Biochemist: The target is a bacterial integron cassette protein, with this sequence: MKSKKNGKNTLKVEVQNISRHGFWLFVKDKEYFLTFKQFPWFKEAKVSEIQNVQLNHEHHINWPSLDIDLELEALEKPEKYPMFYK

The starting nanobody, numbered sequentially along its chain, is: EVQLLESGGGLVQPGGSLRLSCAASGRTSDIILIGWFRQAPGKGREFVATILRRGGRAYYGDSVKGRFTISRDNSKNTAYLQMNSLRAEDTAVYYCAAARSNSYGPDSPLQYDYWGQGTQVTVSS

Computed backbone of the complex, before any changes:
């Protein structure tokens, strides 16, 4: 059994390393850290729901179990899409 | 195209209750949020509450937490706002709002793509 992968990810989008502060999101060849403060739409979401993610039309990231649909631009230019709540 | 129709507003005494309804019609299959904002005379639009279609996940403005409850009936494409322990400062026009995506925070008017005409709630002794 290999101790690590070849470094290629065949999924177009994937969630990893979910913690109490947020999670990592890989979109094609880029990675983003989404904090629960910046993205309050994940309030009370279960790990399995956060992991159930798909990429639509090359620029919409969708969590069908959570009814969350983020534009990729919101990850690249978070100042243009302020989502803080409270 | 989505149309939102509010109902249930009216005059109520302090400490009383009202239940608002927002019925969505048209192309509603991809609406993920229905919520409420309010606007008192001379003031800006204030976030009240919003609810996602799945899981009953809801967000509340600080001034209404513990007093108001938002819910929805997906089979009727309708959201409800149960307003309890009403106060004079709750007097406002209440607007239903809906969205298809998560571009801004739940409390931002920019988040919402569709708006109703509003229903008046007046709390007066």
């Amino acid at each position: 059994m290999k101790s690590k992968k070849n470094g290629k990810n065949t999924l177009k989008v994937e969630v990893q390393n979910i913690s109490r502060h947020g999670f990592w999101l890989f979109v094609k060849d880029k990675e983003y850290f989404l904090t629960f403060k910046q993205f309050p739409w994940f309030k009370e979401a279960k790990v399995s729901e956060i992991q159930n993610v798909q990429l639509n039309h090359e620029h919409h990231i969708n969590w069908p179990s959570l009814d969350i649909d983020l534009e990729l631009e919101a990850l690249e230019k978070p100042e243009k899409y302020p989502m803080f709540y409270k | 195209e989505v149309q939102l129709l509010e109902s249930g507003g009216g005059l109520v005494q302090p400490g009383g209750s009202l239940r608002l309804s927002c019925a969505a019609s048209g192309r509603t299959s991809d609406i993920i949020l229905i919520g409420w904002f309010r606007q008192a005379p001379g003031k800006g639009r204030e976030f009240v509450a919003t609810i996602l279609r799945r899981g009953g996940r809801a967000y509340y403005g600080d001034s209404v937490k513990g007093r108001f409850t938002i819910s929805r009936d997906n089979s009727k494409n309708t959201a409800y706002l149960q307003m309890n322990s009403l106060r004079a400062e709750d007097t406002a026009v209440y607007y239903c709002a809906a969205a298809r995506s998560n571009s801004y925070g739940p409390d931002s008017p920019l988040q919402y793509d569709y708006w109703g005409q509003g229903t008046q709630v007046t709390v007066s002794s």

Structural biologist: Every structure, and every gain, loss or tie, is a computed estimate rather than a measurement.

Biochemist: Take I32E+R54K+R57I+N102G. Binder I32 in CDR1 rests on target D67, which also forms a salt bridge with R54 in CDR2. R57, in the same loop, hydrogen-bonds to the backbone of target W41 and L66, and N102 in CDR3 to that of D69. Would you expect these mutations to help engagement?

Structural biologist: No, they should hinder it severely, and no reliable complex emerges. Glutamate near target D67 may be repelled, though the mutations cannot be judged separately.

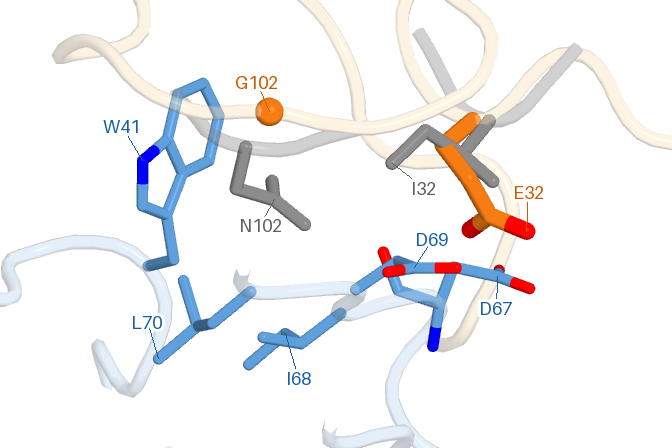
Binder N102G and I32E with target W41 and D67 to L70, showing old side chains in gray, new ones in orange and target residues in blue. Throughout, dashed lines are the polar contacts of just the one model drawn; only those that persist from model to model count as bonds in the text.

Biochemist: R54M+R57K+Y104L+G105P replaces both those arginines. In CDR3, Y104 lies against target Y81 and P82, while G105 grazes W41, P82 and M83. Is the binder predicted to be less effective?

Structural biologist: Yes, far less, with no dependable placement. Methionine cannot form the salt bridge, and proline may distort CDR3, but neither explanation is isolated.

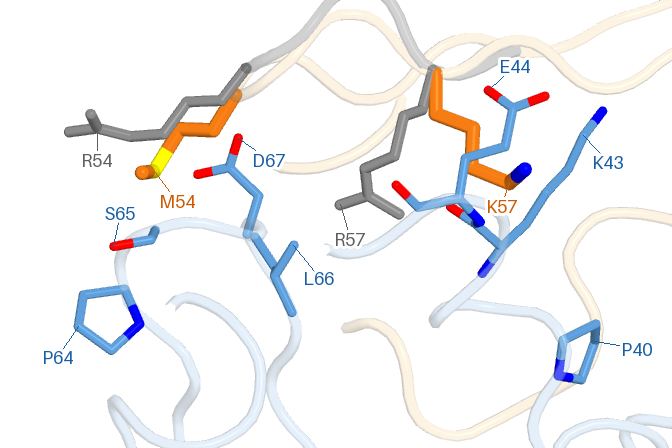
Binder R54M and R57K with target K43, P64, L66 and D67.

Biochemist: P106L changes a CDR3 proline nestled against target P40, W41 and Y85. Does it sacrifice predicted binding strength?

Structural biologist: Yes, a great deal, and the binding mode becomes uncertain. Leucine is also nonpolar, so proline's compact shape or its restraint on the loop probably matters.

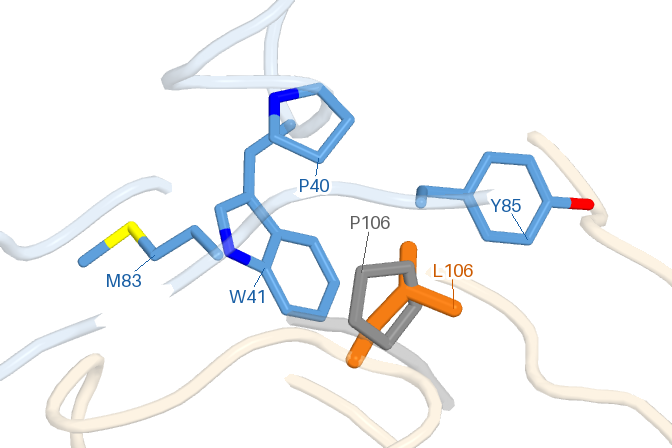
Binder P106L with target P40, W41, M83 and Y85.

Biochemist: S103N changes a CDR3 serine touching target Y81. In the model, does it tighten or loosen the complex?

Structural biologist: It tightens it, making this the best design so far. Binder N103 hydrogen-bonds to the backbone of target E71 and contacts E71, A74 and Y81, while neighboring N102 gains a backbone hydrogen bond to target W41. The longer amide seems to reach a partner that serine misses.

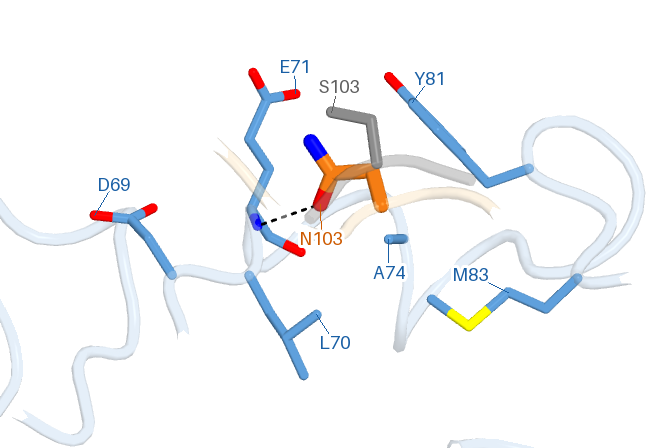
Binder S103N with target E71, A74 and Y81.

Biochemist: On that design, consider L33I+R53K+Y59I+Y104I. L33 in CDR1 touches target W41. In CDR2, R53 pairs with target D67, and Y59 lies against P40, W41 and Y85, hydrogen-bonding to P40's backbone. Y104 meets target Y81 and P82. Should these mutations help?

Structural biologist: No, they should hinder engagement greatly, leaving no credible arrangement. Isoleucine lacks tyrosine's flat ring and hydroxyl, which might explain part of the loss.

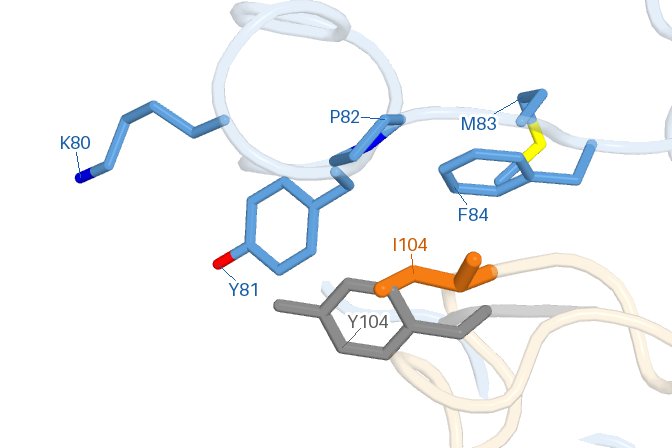
Binder Y104I with target K80, Y81, P82 and M83.

Biochemist: L52Q+R54N+P106R alters CDR2's L52, which leans on target W41, along with R54 at target D67 and P106 at P40, W41 and Y85. Does it make the modelled binder less effective?

Structural biologist: Yes, much less, and its position is unresolved. Two nonpolar neighbors of the target tryptophan become polar, and a salt bridge is removed. Any of these could contribute.

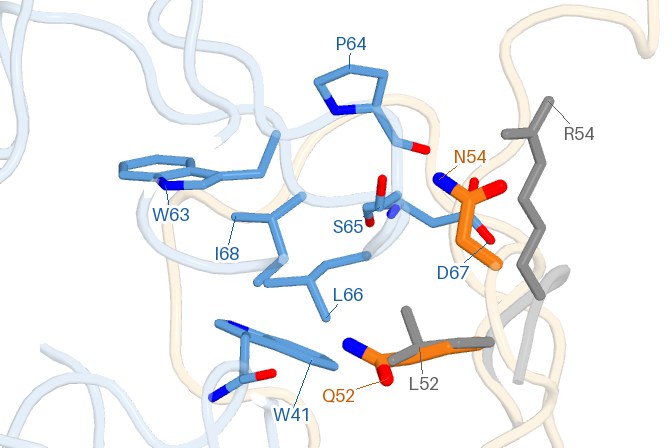
Binder R54N and L52Q with target W41, P64 and D67.

Biochemist: In I34M+R54E+S101D+N102T, CDR1's I34 has no lasting target contact, R54 pairs with target D67, CDR3's S101 brushes D69, and N102 touches W41 and I68 while bonding to D69. Is computed strength sacrificed?

Structural biologist: Yes, it falls, though the complex holds. Binder E54 puts a negative charge beside target D67, and D101 sits against D69, so repulsion is plausible. T102 keeps the hydrogen bonds but loses target I68. Binder R57 loses its bonds to target W41 and L66, while N103 adds contact with L70.

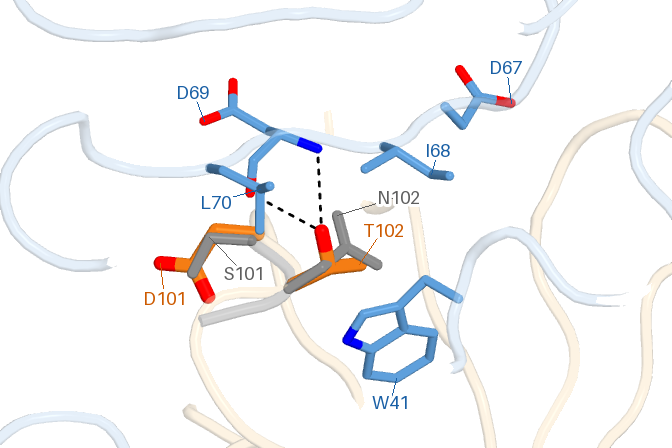
Binder N102T and S101D with target W41, D67, I68 and D69.

Biochemist: Y104R replaces the ring lying on target Y81 and P82, at a position whose backbone bonds to target W41. Is the modelled complex tighter or looser?

Structural biologist: Neither, it is about the same, so we keep tyrosine. Binder R104 retains the W41 bond and Y81 contact and gains a hydrogen bond to target K80's backbone. That may offset its lost contact with P82 and binder R57's with target L66.

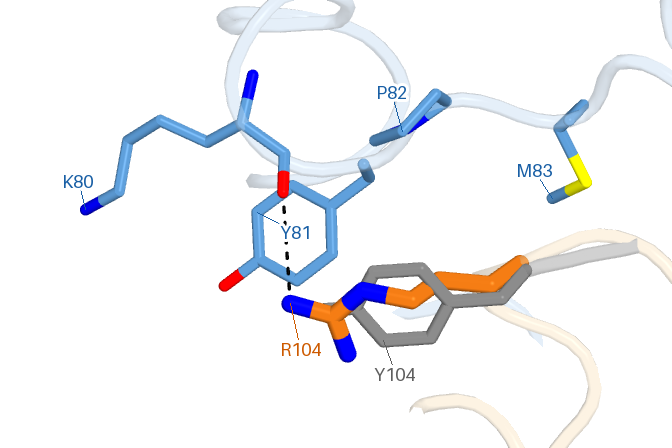
Binder Y104R with target K80, Y81 and P82.

Biochemist: What about R57M+N103L+G105K+D107A? R57 bonds to target W41 and L66, and N103 to E71. G105 skims target W41 and P82 to F84, and CDR3's D107 touches Y85. Would you expect better engagement?

Structural biologist: No, it should be far poorer, with no trustworthy complex. Methionine and leucine cannot make side-chain hydrogen bonds, and lysine may crowd the glycine's space, but the blame cannot be divided.

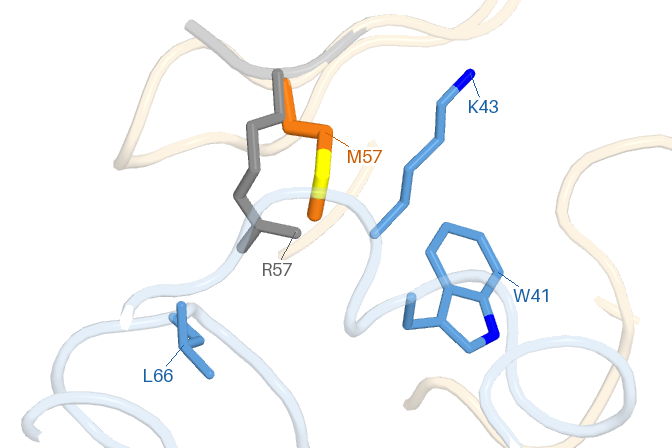
Binder R57M with target W41, K43 and L66.

Biochemist: N102H alone changes the asparagine that touches target W41 and I68 and pairs backbone to backbone with D69. Does it render the binder less effective in the prediction?

Structural biologist: Yes, drastically, with no settled binding mode. Histidine could in principle make the same backbone bonds, so the contacts do not explain this.

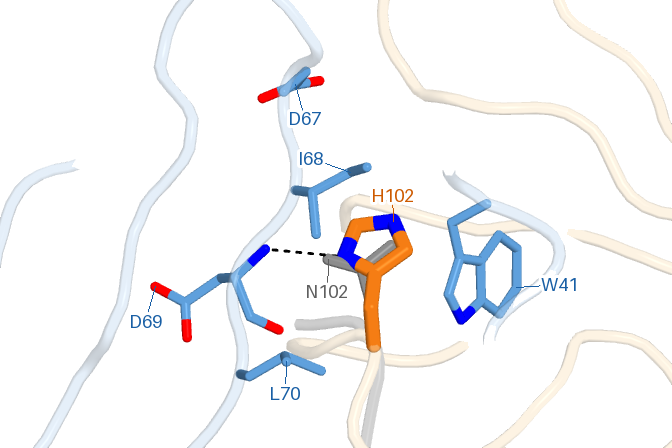
Binder N102H with target W41, I68 and D69.

Biochemist: N102H+N103W+P106E also replaces the asparagine bonded to target E71 and the proline against P40, W41 and Y85. Does it cost predicted strength?

Structural biologist: Yes, heavily, and the binder cannot be placed reliably. Tryptophan may be too bulky and glutamate too polar here, but N102H already gives a large loss on this background.

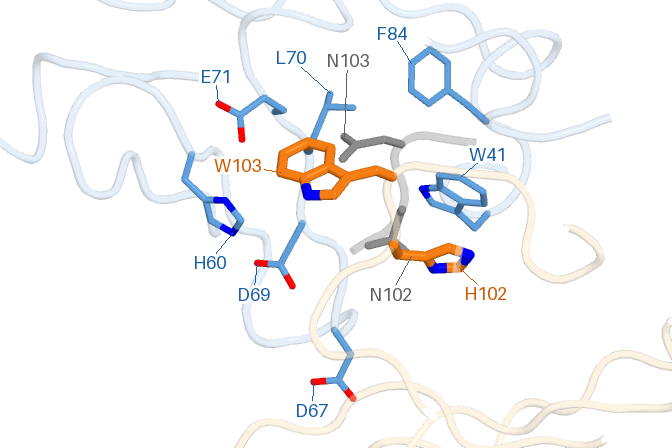
Binder N103W and N102H with target W41, D69 and E71.

Biochemist: N103A trims the side chain that meets target E71, A74 and Y81. Does the computed complex tighten or loosen?

Structural biologist: It loosens sharply, and its geometry becomes uncertain. Alanine cannot hydrogen-bond to target E71's backbone. Since the original serine supports a complex without that bond, a small polar group may also matter for the loop itself.

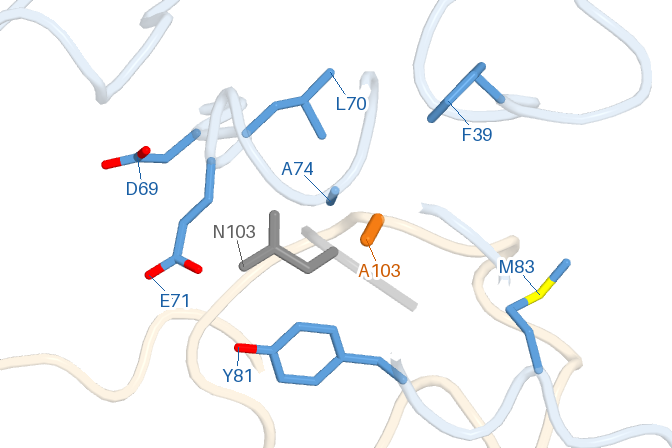
Binder N103A with target E71, A74 and Y81.

Biochemist: S101N+N103F+G105S+D107S lies entirely in CDR3. S101 just reaches target D69, N103 bonds to E71, G105 grazes W41 and P82 to F84, and D107 touches Y85. Should it help the binder engage?

Structural biologist: No, it should hinder badly, yielding no convincing complex. Losing the amide at binder position 103 is a reasonable suspect, given the alanine result, though the other mutations may contribute.

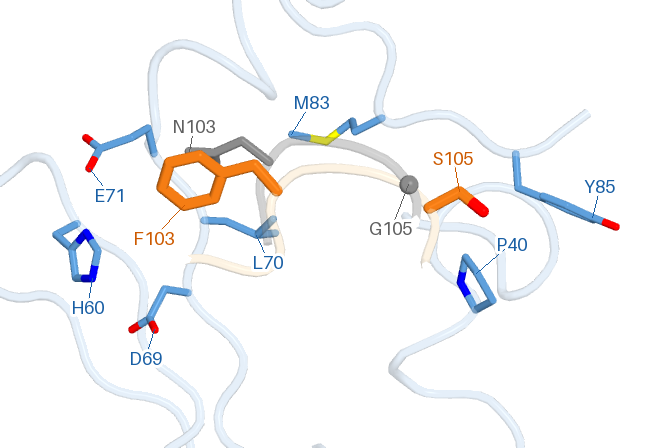
Binder N103F and G105S with target P40, E71, M83 and Y85.

Biochemist: In I32R+I34M+R54K+N102H, I32 rests on target D67, R54 forms a salt bridge with it, I34 makes no steady contact, and N102 meets W41, I68 and D69. Is the binder predicted to be less effective?

Structural biologist: No, more effective, and this becomes the best design so far. Binder R32 forms a salt bridge with target D67 and touches D69. K54 gives up its bridge but still bonds to target P64's backbone and contacts S65 and D67. H102 preserves the asparagine's contacts, M34 stays clear of the target, and R57 lets go of target W41 and L66. Arginine plausibly suits this acidic strand, but no mutation earns the credit alone. Histidine's effect evidently depends on its company.

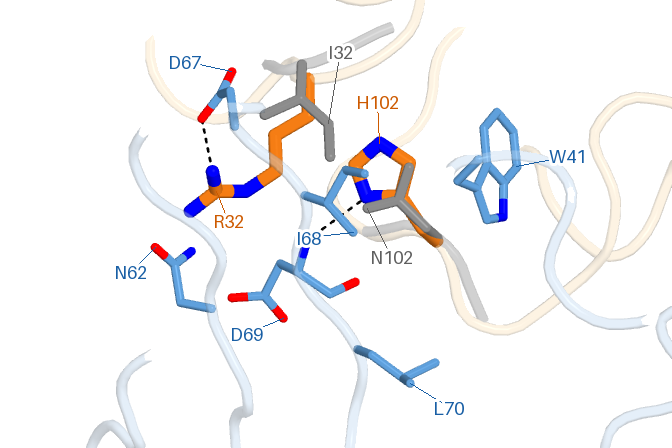
Binder N102H and I32R with target W41, D67, I68 and D69.

Biochemist: Building on that, take L52M+G55V+Q111L. L52 and CDR3's Q111 both touch target W41, while G55 in CDR2 has no consistent contact. Does this variant sacrifice modelled strength?

Structural biologist: No, strength improves, so it is now the best design so far. Binder M52 reaches target I68 as well as W41, V55 settles on L66, and L111 stays against W41. Broader nonpolar contact probably outweighs the loss of binder R53's salt bridge to target D67, though individual contributions are unknown.

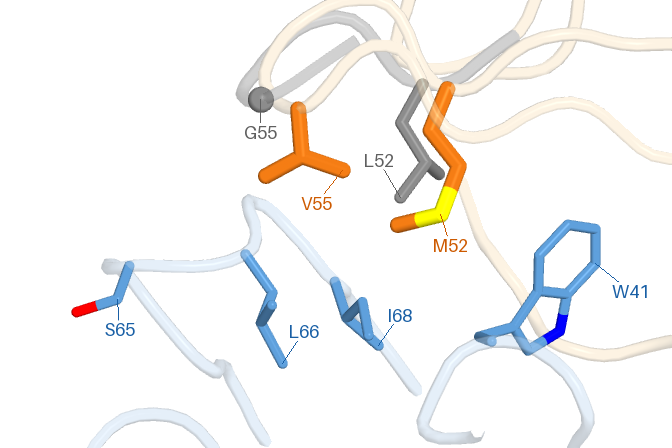
Binder L52M and G55V with target W41, L66 and I68.

Biochemist: R32Q+R57N+N103W+G105Y changes R32, paired with target D67, and R57, now bonded to target K43's backbone and touching E44. N103 bonds to target E71, and G105 skims W41, P82 and M83. Is the modelled complex tighter or looser?

Structural biologist: Much looser, with no well-defined arrangement. Removing the salt bridge and forcing large rings into CDR3 could both hurt.

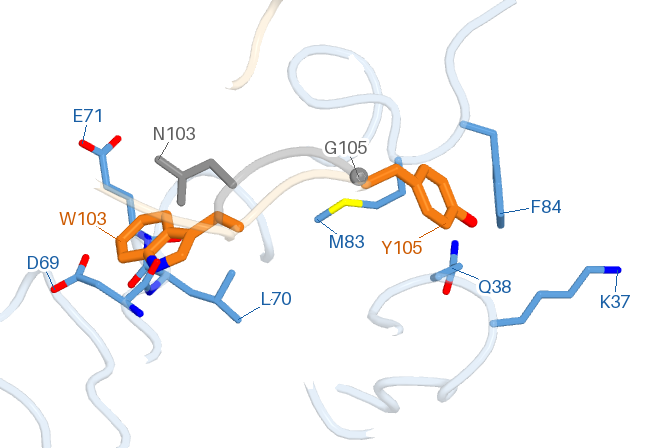
Binder N103W and G105Y with target D69, E71, M83 and F84.

Biochemist: Which design comes out best overall?

Structural biologist: The one carrying I32R+I34M+L52M+R54K+G55V+N102H+S103N+Q111L. Its interface is confidently modelled, and it is predicted to bind far better than the start. Its sequence is: EVQLLESGGGLVQPGGSLRLSCAASGRTSDIRLMGWFRQAPGKGREFVATIMRKVGRAYYGDSVKGRFTISRDNSKNTAYLQMNSLRAEDTAVYYCAAARSHNYGPDSPLLYDYWGQGTQVTVSS

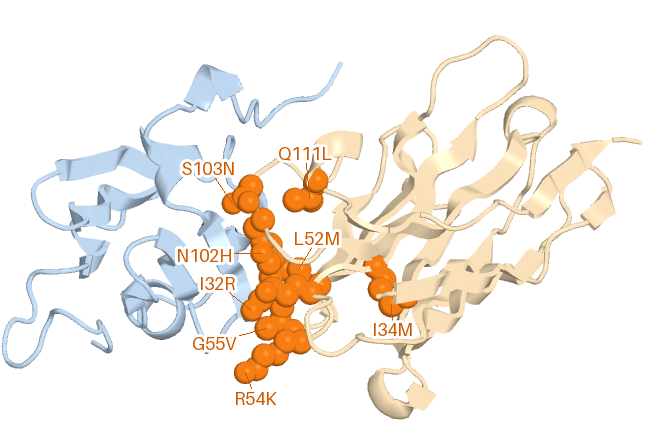
The whole final complex, with the target pale blue, the binder pale orange and side chains that differ from the start as orange spheres.

Biochemist: What does this target want from a binder?

Structural biologist: The predictions favor surrounding target W41 with nonpolar and aromatic side chains, here binder L33, M52, Y59, H102, P106 and L111, and extending that cover to target I68 and L66 with M52 and V55. Beside target D67 and D69 they favor positive charge, supplied by binder R32 and K54.

Hydrogen bonds to the target's backbone also carry the interface. Binder Y59 reaches target P40, R57 reaches K43, K54 reaches P64, H102 pairs with D69, and N103 reaches E71. The small amide at 103 is the only improvement isolated by a single mutation. Binder position 104, against target Y81, accepts tyrosine or arginine.

The models argue against replacing binder P106 or putting nonpolar residues at 103. Acids near target D67 and D69, and anything larger than glycine at binder position 105, also look unfavorable, though that evidence comes only from combined mutations. Histidine at 102 is favored only in combination, so it should not be transferred on its own.